Designing an antibody Fv against a bacterial KTSC domain-containing protein

This site on a bacterial KTSC domain-containing protein poses a mixed chemical problem. Its strands and loops place hydrophobic side chains beside charged ones and beside a glycine-rich stretch that offers little but backbone, so a binder has to satisfy very different surfaces at once.

Target sequence: MARKVVAQYAVFHNIGGTSSIIFYYEGGGADSVSDIPYGEAQHIIDLLRNEKPMSYDHSQKRLSTYTPEPVGEGE

Starting Fv: VH: EVKLEESGGGLVQPGGSMKLSCAASGFTISDHTIDWVRQSPEKGLEWVAEIRPSLAPPAIHYAESVKGRFTVSRDDSKSSVYLQMNSLRAEDTGIYYCSGGNLEYWGQGTLVTVSA VL: QVVLTQSPGIMSASPGEKVTITCSASSSVKYMYWFQQKPGTSPKLWIYSTSYLASGVPARFRGSGSGTSYSLTISRMEAEDAATYYCQQSSSSSITFGGGTKLEIK

Backbone model:
């Protein structure tokens, strides 16, 4: 699994329903999360607006400000 | 478990057409970028095309070497991505992989041979 | 389009040797990715975002670099590391791979 830095995002909200968010990465590519409850989507958007850099791990569906030390680099 | 399986390869004459399929399981293809990458002894690994998540208006990109000849499409209800290849040339010969999660997951590939 | 040039094209290393494979980009890129491929198999993501090891990759591997100069290093060569390694970049909706480096065990 890989955490990738989010460069841009877009929000799609179905009026009367749920939200979905697409993350566009600095290194190219994109992933999305679909059908998120309104409150969770609002929290995710708040993080993206206020925290930089943010990374996303699509396999865990985890958004994070955490940037761990690369293996072998921080000996 | 993510699994990707390509199919539809085989022998085709120059100028012919062929359609490749990529079936996915353990993986919601509509949420991820799917790439086609081919491999030949002469050129090594060569990116062919990509289709981005279906949430946004479709963003489909092609390598210059295939623009106008190849078309990517997706059927989310069948968890499948397709590569329609037209006007095939000898230099299109190779193993075609579908890859998901921005090149994180790879199928086993399907061989396309373009030969008179 | 960004051209990636790998060096060397082929190399051999004895068990325990340090191995360094380089990847040079024709213009600056932000991240480099590395793939390992063994005969008869598909490529495997090995190093992502320049310096992070993919799941299951031994700690003896390291990625480094920035701008136009990147490398993959094996601190101590092992027989199972014999494979072809490809670098890869994504920029401006363009994905390109290096020509590959075939690493053989002596």
């Amino acid at each position: 699994m890989a955490r990738k830095v989010v460069a841009q995002y877009a929000v799609f909200h179905n009026i009367g329903g749920t939200s979905s968010i697409i993350f566009y990465y600095e290194g190219g590519g994109a992933d999305s999360v679909s059908d998120i409850p309104y409150g969770e989507a609002q929290h995710i958007i708040d993080l993206l607006r206020n925290e930089k850099p943010m990374s996303y791990d699509h396999s865990q569906k985890r958004l994070s400000t955490y940037t761990p030390e690369p293996v072998g680099e921080g000996e | 478990e993510v699994k990707l399986e390509e199919s539809g390869g085989g022998l085709v004459q120059p100028g012919g057409s062929m359609k490749l399929s990529c079936a996915a399981s353990g993986f919601t293809i509509s949420d991820h970028t799917i790439d086609w990458v081919r491999q030949s002894p002469e050129k090594g690994l060569e990116w062919v095309a990509e289709i981005r998540p279906s949430l946004a208006p479709p963003a489909i990109h092609y390598a210059e070497s295939v623009k106008g000849r190849f078309t990517v499409s997706r059927d989310d209800s069948k968890s499948s991505v397709y590569l329609q290849m037209n006007s095939l040339r000898a230099e299109d010969t190779g193993i075609y992989y579908c890859s998901g999660g921005n090149l994180e997951y790879w199928g086993q590939g399907t061989l396309v041979t373009v030969s008179a | 389009q960004v051209v990636l040039t790998q060096s060397p094209g082929i190399m051999s290393a004895s068990p325990g040797e340090k191995v360094t494979i380089t990847c040079s980009a024709s213009s600056s890129v932000k991240y480099m990715y590395w793939f390992q491929q063994k005969p008869g198999t598909s490529p495997k993501l090995w190093i992502y975002s320049t310096s992070y090891l993919a799941s299951g990759v031994p700690a003896r591997f390291r990625g480094s670099g920035s701008g136009t100069s990147y490398s993959l290093t094996i601190s101590r060569m092992e027989a199972e590391d014999a494979a072809t390694y490809y670098c890869q970049q994504s920029s401006s909706s363009s994905i390109t791979f290096g020509g590959g480096t075939k690493l053989e065990i002596k």

All structures and binding effects here are model predictions, and experiments might show otherwise. H: and L: mark the antibody's heavy and light chains, each numbered sequentially, and unprefixed residues belong to the target. Each mutant is compared with the parent, the best design up to that point.

The first mutant combines S to F at position H:30, D to T at H:31 and L to I at L:53, and is computed to be unfavorable. It yields no reliable bound structure. In the parent, H:D31 hydrogen bonds to S32 and S34, and the shorter threonine may not reproduce this, though the other mutations could also be responsible.

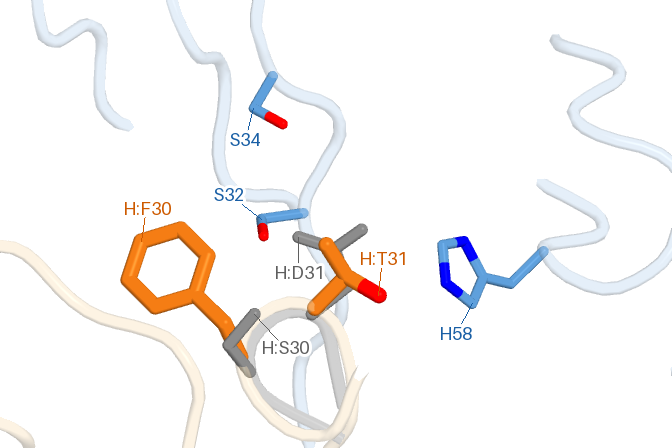
D to T at H:31 and S to F at H:30 near S32, S34 and H58, with old side chains gray, new ones orange and target residues blue. The close-ups each come from a single predicted structure, whose polar contacts are dashed; the text follows the consensus of the predictions, so the two can differ.

Changing N to T at position H:102, E to D at H:104 and Y to L at L:48 is computed to be unfavorable. The original residues hydrogen bond to A30 and D31, hydrogen bond to H58, and rest against A2, respectively. The mutant's placement is too uncertain to show what replaces these contacts.

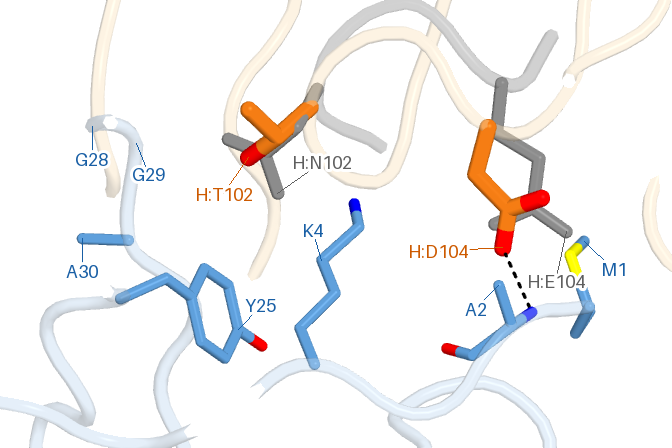
N to T at H:102 and E to D at H:104, with M1, A2, K4, Y25 and A30.

With R to L at position H:52, E to D at H:104 and Y to L at L:48, the result is computed to be favorable. The arginine only grazes Y24 and G29, whereas leucine sits against Y24 and A30, plausibly a better match for this nonpolar patch. H:D104 keeps the hydrogen bond to H58, the H:G101 backbone gains one, and L:L48 still meets A2. All three mutations enter the parent.

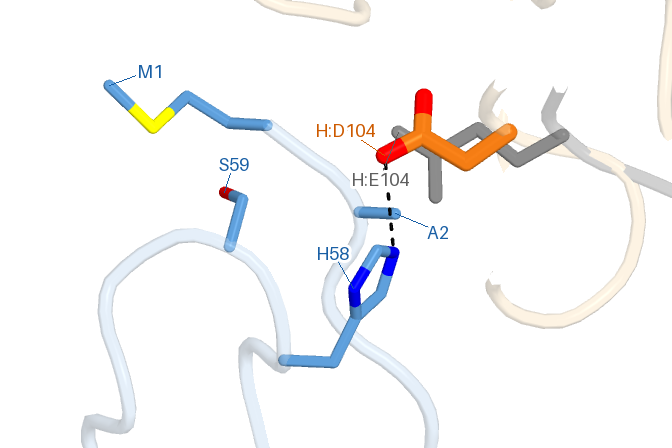
E to D at H:104, with M1, A2, H58 and S59.

L to Y at position H:55, D to S at H:104 and S to N at L:49 are together computed to be strongly unfavorable. No dependable complex emerges. Tyrosine may fit poorly where H:L55 nestles against F12, S20, I21 and I22, and serine may fall short of H58.

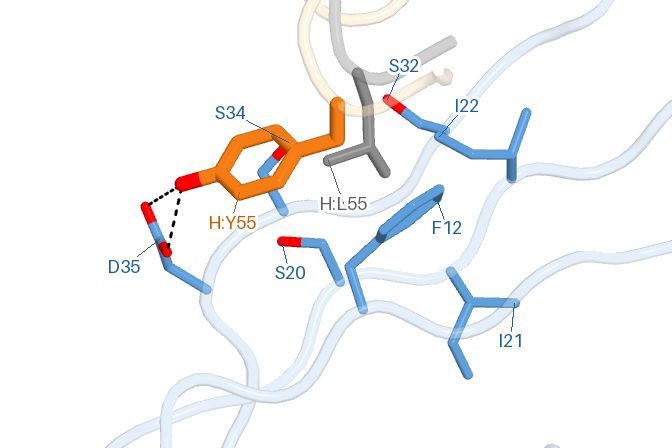
L to Y at H:55, with F12, S20, I21 and I22.

A mutant carrying L to Y at position L:48, S to H at L:51 and S to Q at L:91 is computed to be about neutral. The tyrosine extends contact from A2 to M1 and R3, the histidine settles against P70, and the glutamine, like the serine, only brushes G27. The extra contact brings no clear gain, and the parent stays.

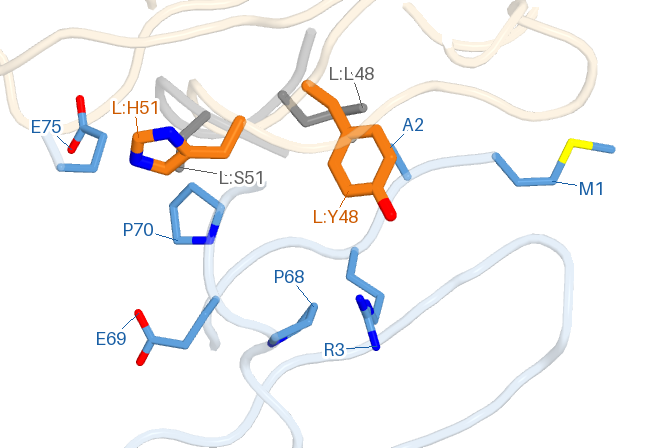
L to Y at L:48 and S to H at L:51, with M1, A2, R3 and P70.

The combination of N to T at position H:102, A to E at L:54 and S to Q at L:90 is computed to be strongly favorable. H:T102 stays against K4 and Y25 without the asparagine's hydrogen bonds to A30 and D31. L:E54 newly hydrogen bonds to the M1 backbone, L:Q90 covers G28 as well as G27, and the backbones of L:S92 and L:S93 pair with G27. Since glycine leaves its backbone accessible, this closer fit of CDR-L3 may explain the gain. The threonine appeared in an unfavorable mutant earlier, so its setting seems to matter. All three are carried forward.

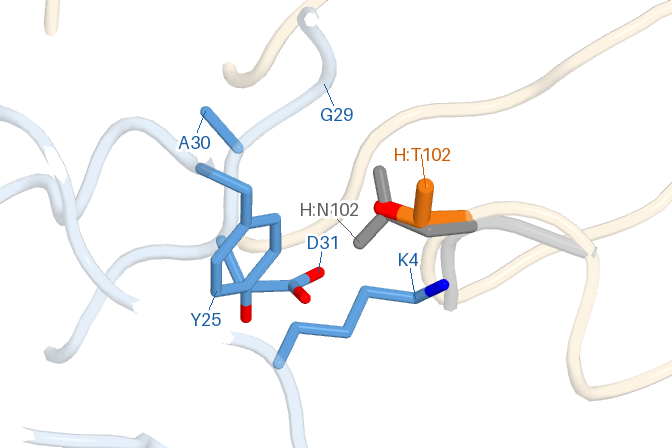
N to T at H:102, with K4, Y25, A30 and D31.

For D to S at position H:31, E to Q at H:50 and Y to H at L:52, the effect is computed to be strongly unfavorable. H:S31 retains backbone pairing with S32 but loses the aspartate's other hydrogen bonds to S32 and S34. H:Q50 remains marginal, and a new hydrogen bond from L:H52 to Y66 apparently cannot compensate.

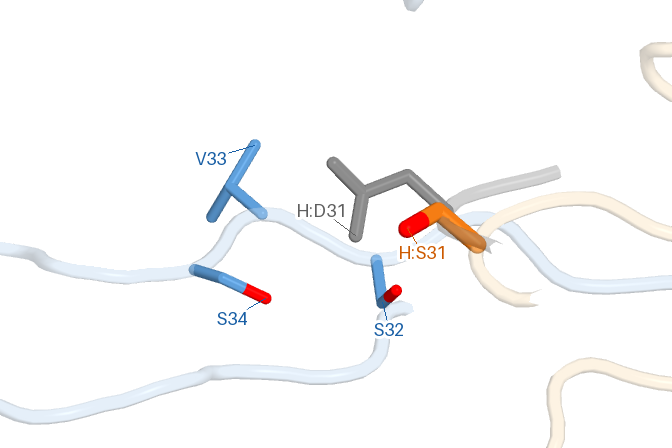
D to S at H:31, with S32, V33 and S34.

Mutating T to A at position H:33, L to Y at L:48 and Q to G at L:90 is computed to be highly unfavorable. Alanine keeps backbone pairing with A30 but lacks the hydroxyl that also bonds there. Glycine trades packing against G27 and G28 for a backbone hydrogen bond to G27, while the tyrosine adds contact with R3. H:D31 also loses S34, suggesting a disturbance along the target strand.

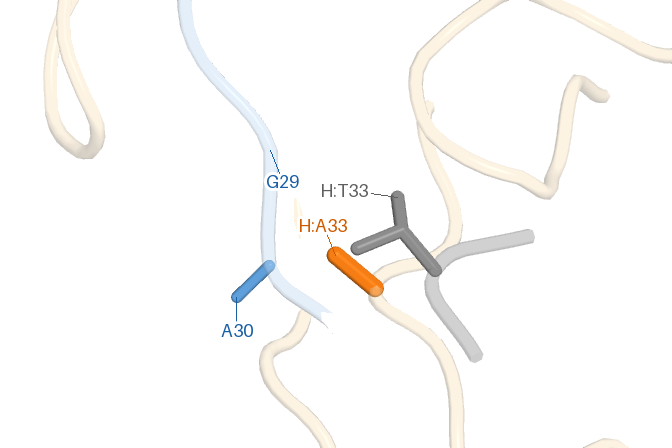
T to A at H:33, with G29 and A30.

D to E at position H:104, Y to K at L:52 and S to L at L:93 make a mutant computed to be strongly unfavorable. Its binding mode is unresolved, so the cause is unclear. The mutations alter the parent's contacts with H58, with Y66 and P68, and with the G27 backbone, and lysine may be a poor substitute for a ring lying against other rings.

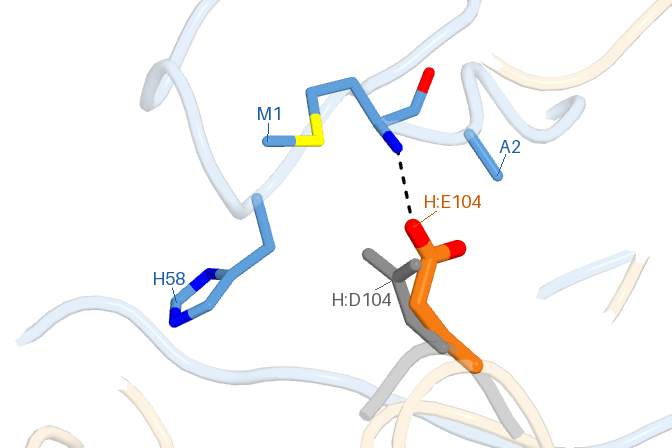
D to E at H:104, with M1, A2 and H58.

The next mutant has Y to E at position L:31, S to Y at L:91 and S to R at L:93, a set computed to be unfavorable. L:Y31 lies against V5, E26 and P70, but glutamate makes no lasting contact, perhaps because E26 repels it. L:Y91 remains peripheral, and both L:92 and L:93 lose their pairing with G27.

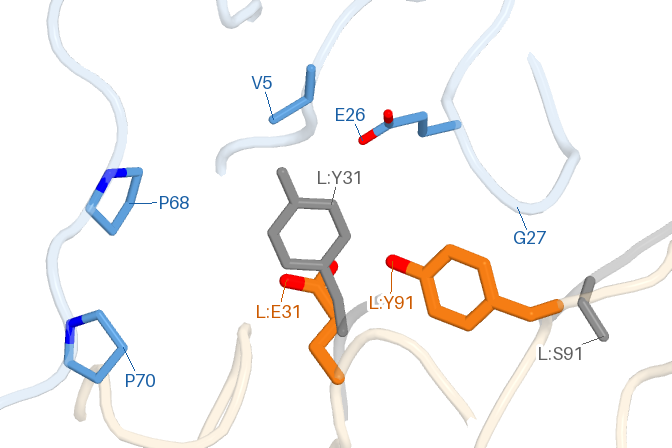
Y to E at L:31 and S to Y at L:91, with V5, E26, G27 and P70.

Together, D to E at position H:31, K to A at L:30 and L to Y at L:48 are computed to be markedly unfavorable. The longer H:E31 reaches H58 and forms a salt bridge with K61, but gives up the side-chain bonds to S32 and S34. L:A30 loses the salt bridge to E26, and L:Y48 again adds R3. The new contacts seem not to repay the lost ones.

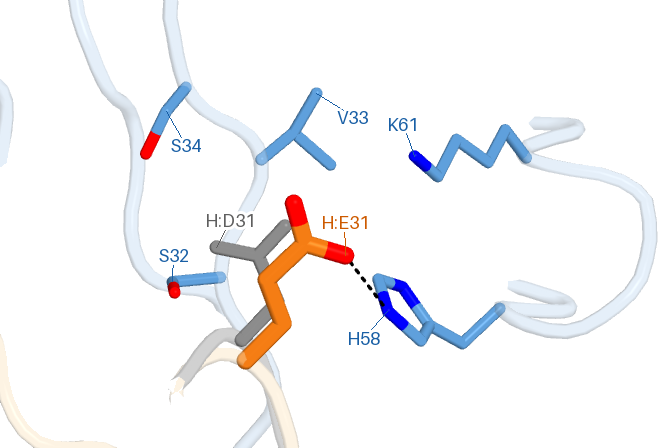
D to E at H:31, with S32, S34, H58 and K61.

The effect of L to I at position H:55, Y to W at L:52 and S to G at L:91 is computed to be unfavorable. Isoleucine, branched nearer its backbone, loses I21, and tryptophan shifts from Y66 to T67 while keeping P68. L:92 and L:93 let go of G27, possibly because the adjacent glycine loosens the loop.

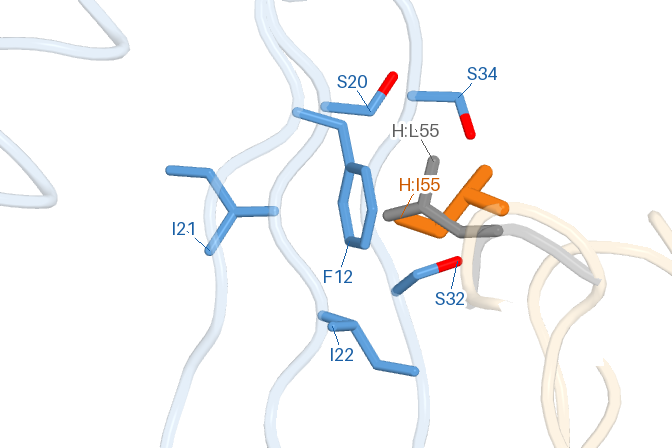
L to I at H:55, with F12, S20, I21 and I22.

Introducing Y to F at position L:52, S to N at L:93 and S to T at L:94 is computed to be favorable. Phenylalanine keeps Y66 and P68 and adds T67, which suggests the hydroxyl is dispensable. L:N93 preserves backbone pairing with G27, L:T94 stays clear of the target, and L:Y33 regains contact with K4. This mutant becomes the parent.

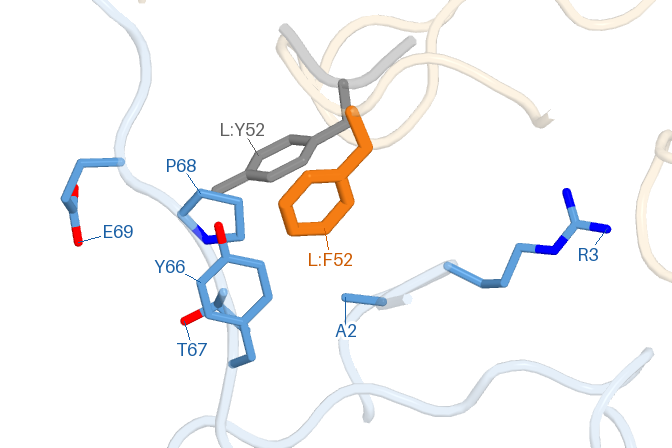
Y to F at L:52, with Y66, T67 and P68.

A mutant with P to V at position H:53, L to M at H:55 and T to D at H:102 is computed to be strongly unfavorable. Valine exchanges A30 for S32, methionine retains only I22 of the leucine's partners, and H:A56 leaves F12. H:D102 gains a salt bridge to K4 but loses the hydrogen bond to D31 that the threonine makes in this parent. Lost hydrophobic packing and like charge near D31 are both plausible costs.

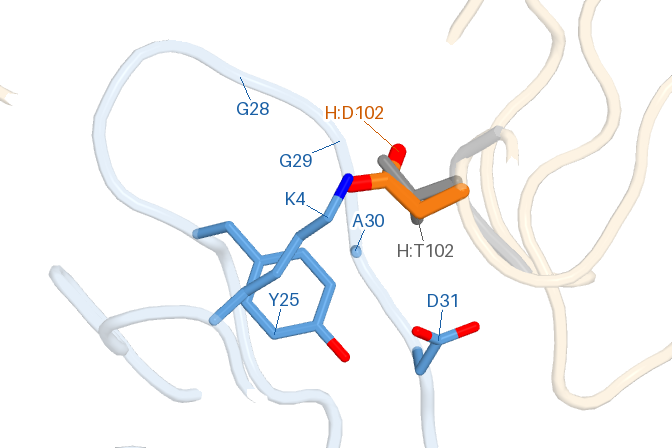
T to D at H:102, with K4, Y25 and D31.

S to T at position H:30, L to D at H:52 and Y to L at H:105 prove strongly unfavorable in the computation. The complex cannot be placed reliably. Aspartate would put a charge where leucine covers Y24, G29 and A30, and H:L105 removes the ring that rests on H58.

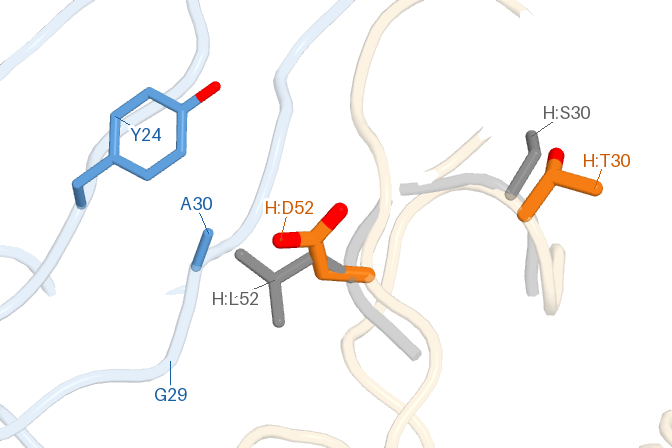
L to D at H:52 and S to T at H:30, with Y24, G29 and A30.

Replacing T with G at position L:50, S with G at L:92 and N with D at L:93 is computed to be highly unfavorable. L:50 has no stable contact either way, but L:92 and L:93 both lose their backbone bonds to G27. Added flexibility and a negative charge near E26 may be responsible.

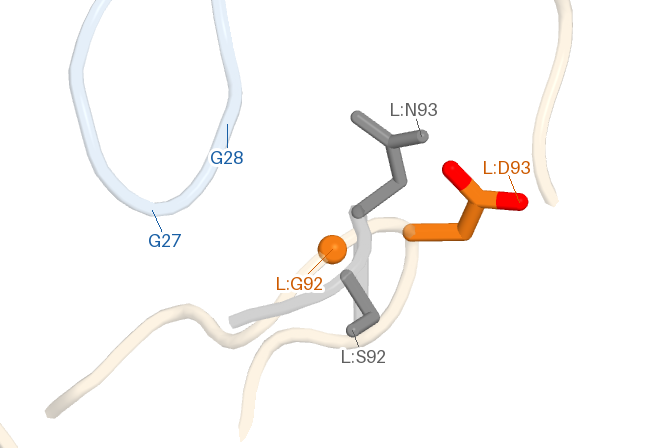
S to G at L:92 and N to D at L:93, with G27 and G28.

The best design overall is the parent containing L:F52, which is predicted to bind far better than the start. It carries H:L52, H:T102, H:D104, L:L48, L:F52, L:E54, L:Q90, L:N93 and L:T94.

Final Fv: VH: EVKLEESGGGLVQPGGSMKLSCAASGFTISDHTIDWVRQSPEKGLEWVAEILPSLAPPAIHYAESVKGRFTVSRDDSKSSVYLQMNSLRAEDTGIYYCSGGTLDYWGQGTLVTVSA VL: QVVLTQSPGIMSASPGEKVTITCSASSSVKYMYWFQQKPGTSPKLWILSTSFLESGVPARFRGSGSGTSYSLTISRMEAEDAATYYCQQQSSNTITFGGGTKLEIK

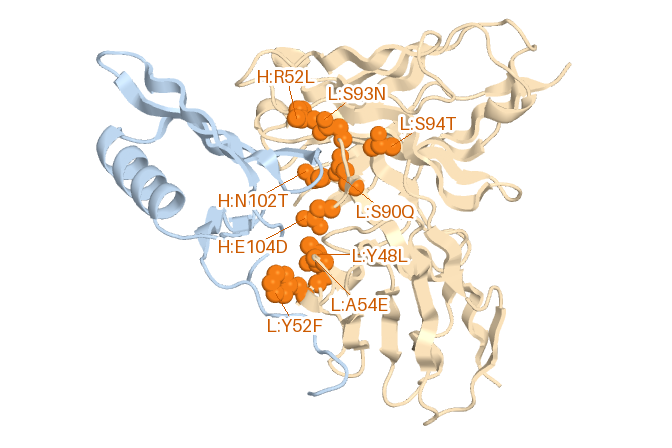
The final complex, with the target pale blue, the binder pale orange and side chains that differ from the start as orange spheres.

Because the mutations come in groups, preferences at single positions remain inferences. On the heavy chain, the predictions favor aspartate at H:31 for S32 and S34, threonine at H:33 for the A30 backbone, and leucines at H:52 and H:55, flanking H:P53, for the nonpolar surfaces around Y24, I22 and F12. They also favor a small neutral polar residue at H:102, with aspartate at H:104 and tyrosine at H:105 beside H58.

On the light chain, they favor lysine at L:30 and tyrosine at L:31 facing E26, phenylalanine at L:52 against Y66 to P68, and glutamine at L:90 in a loop whose backbone pairs with G27 through L:92 and L:93. They disfavor glycine at L:90 to L:92, charge at H:52 or L:93, reshaping the side chain at H:55, and trading established hydrogen bonds for new salt bridges.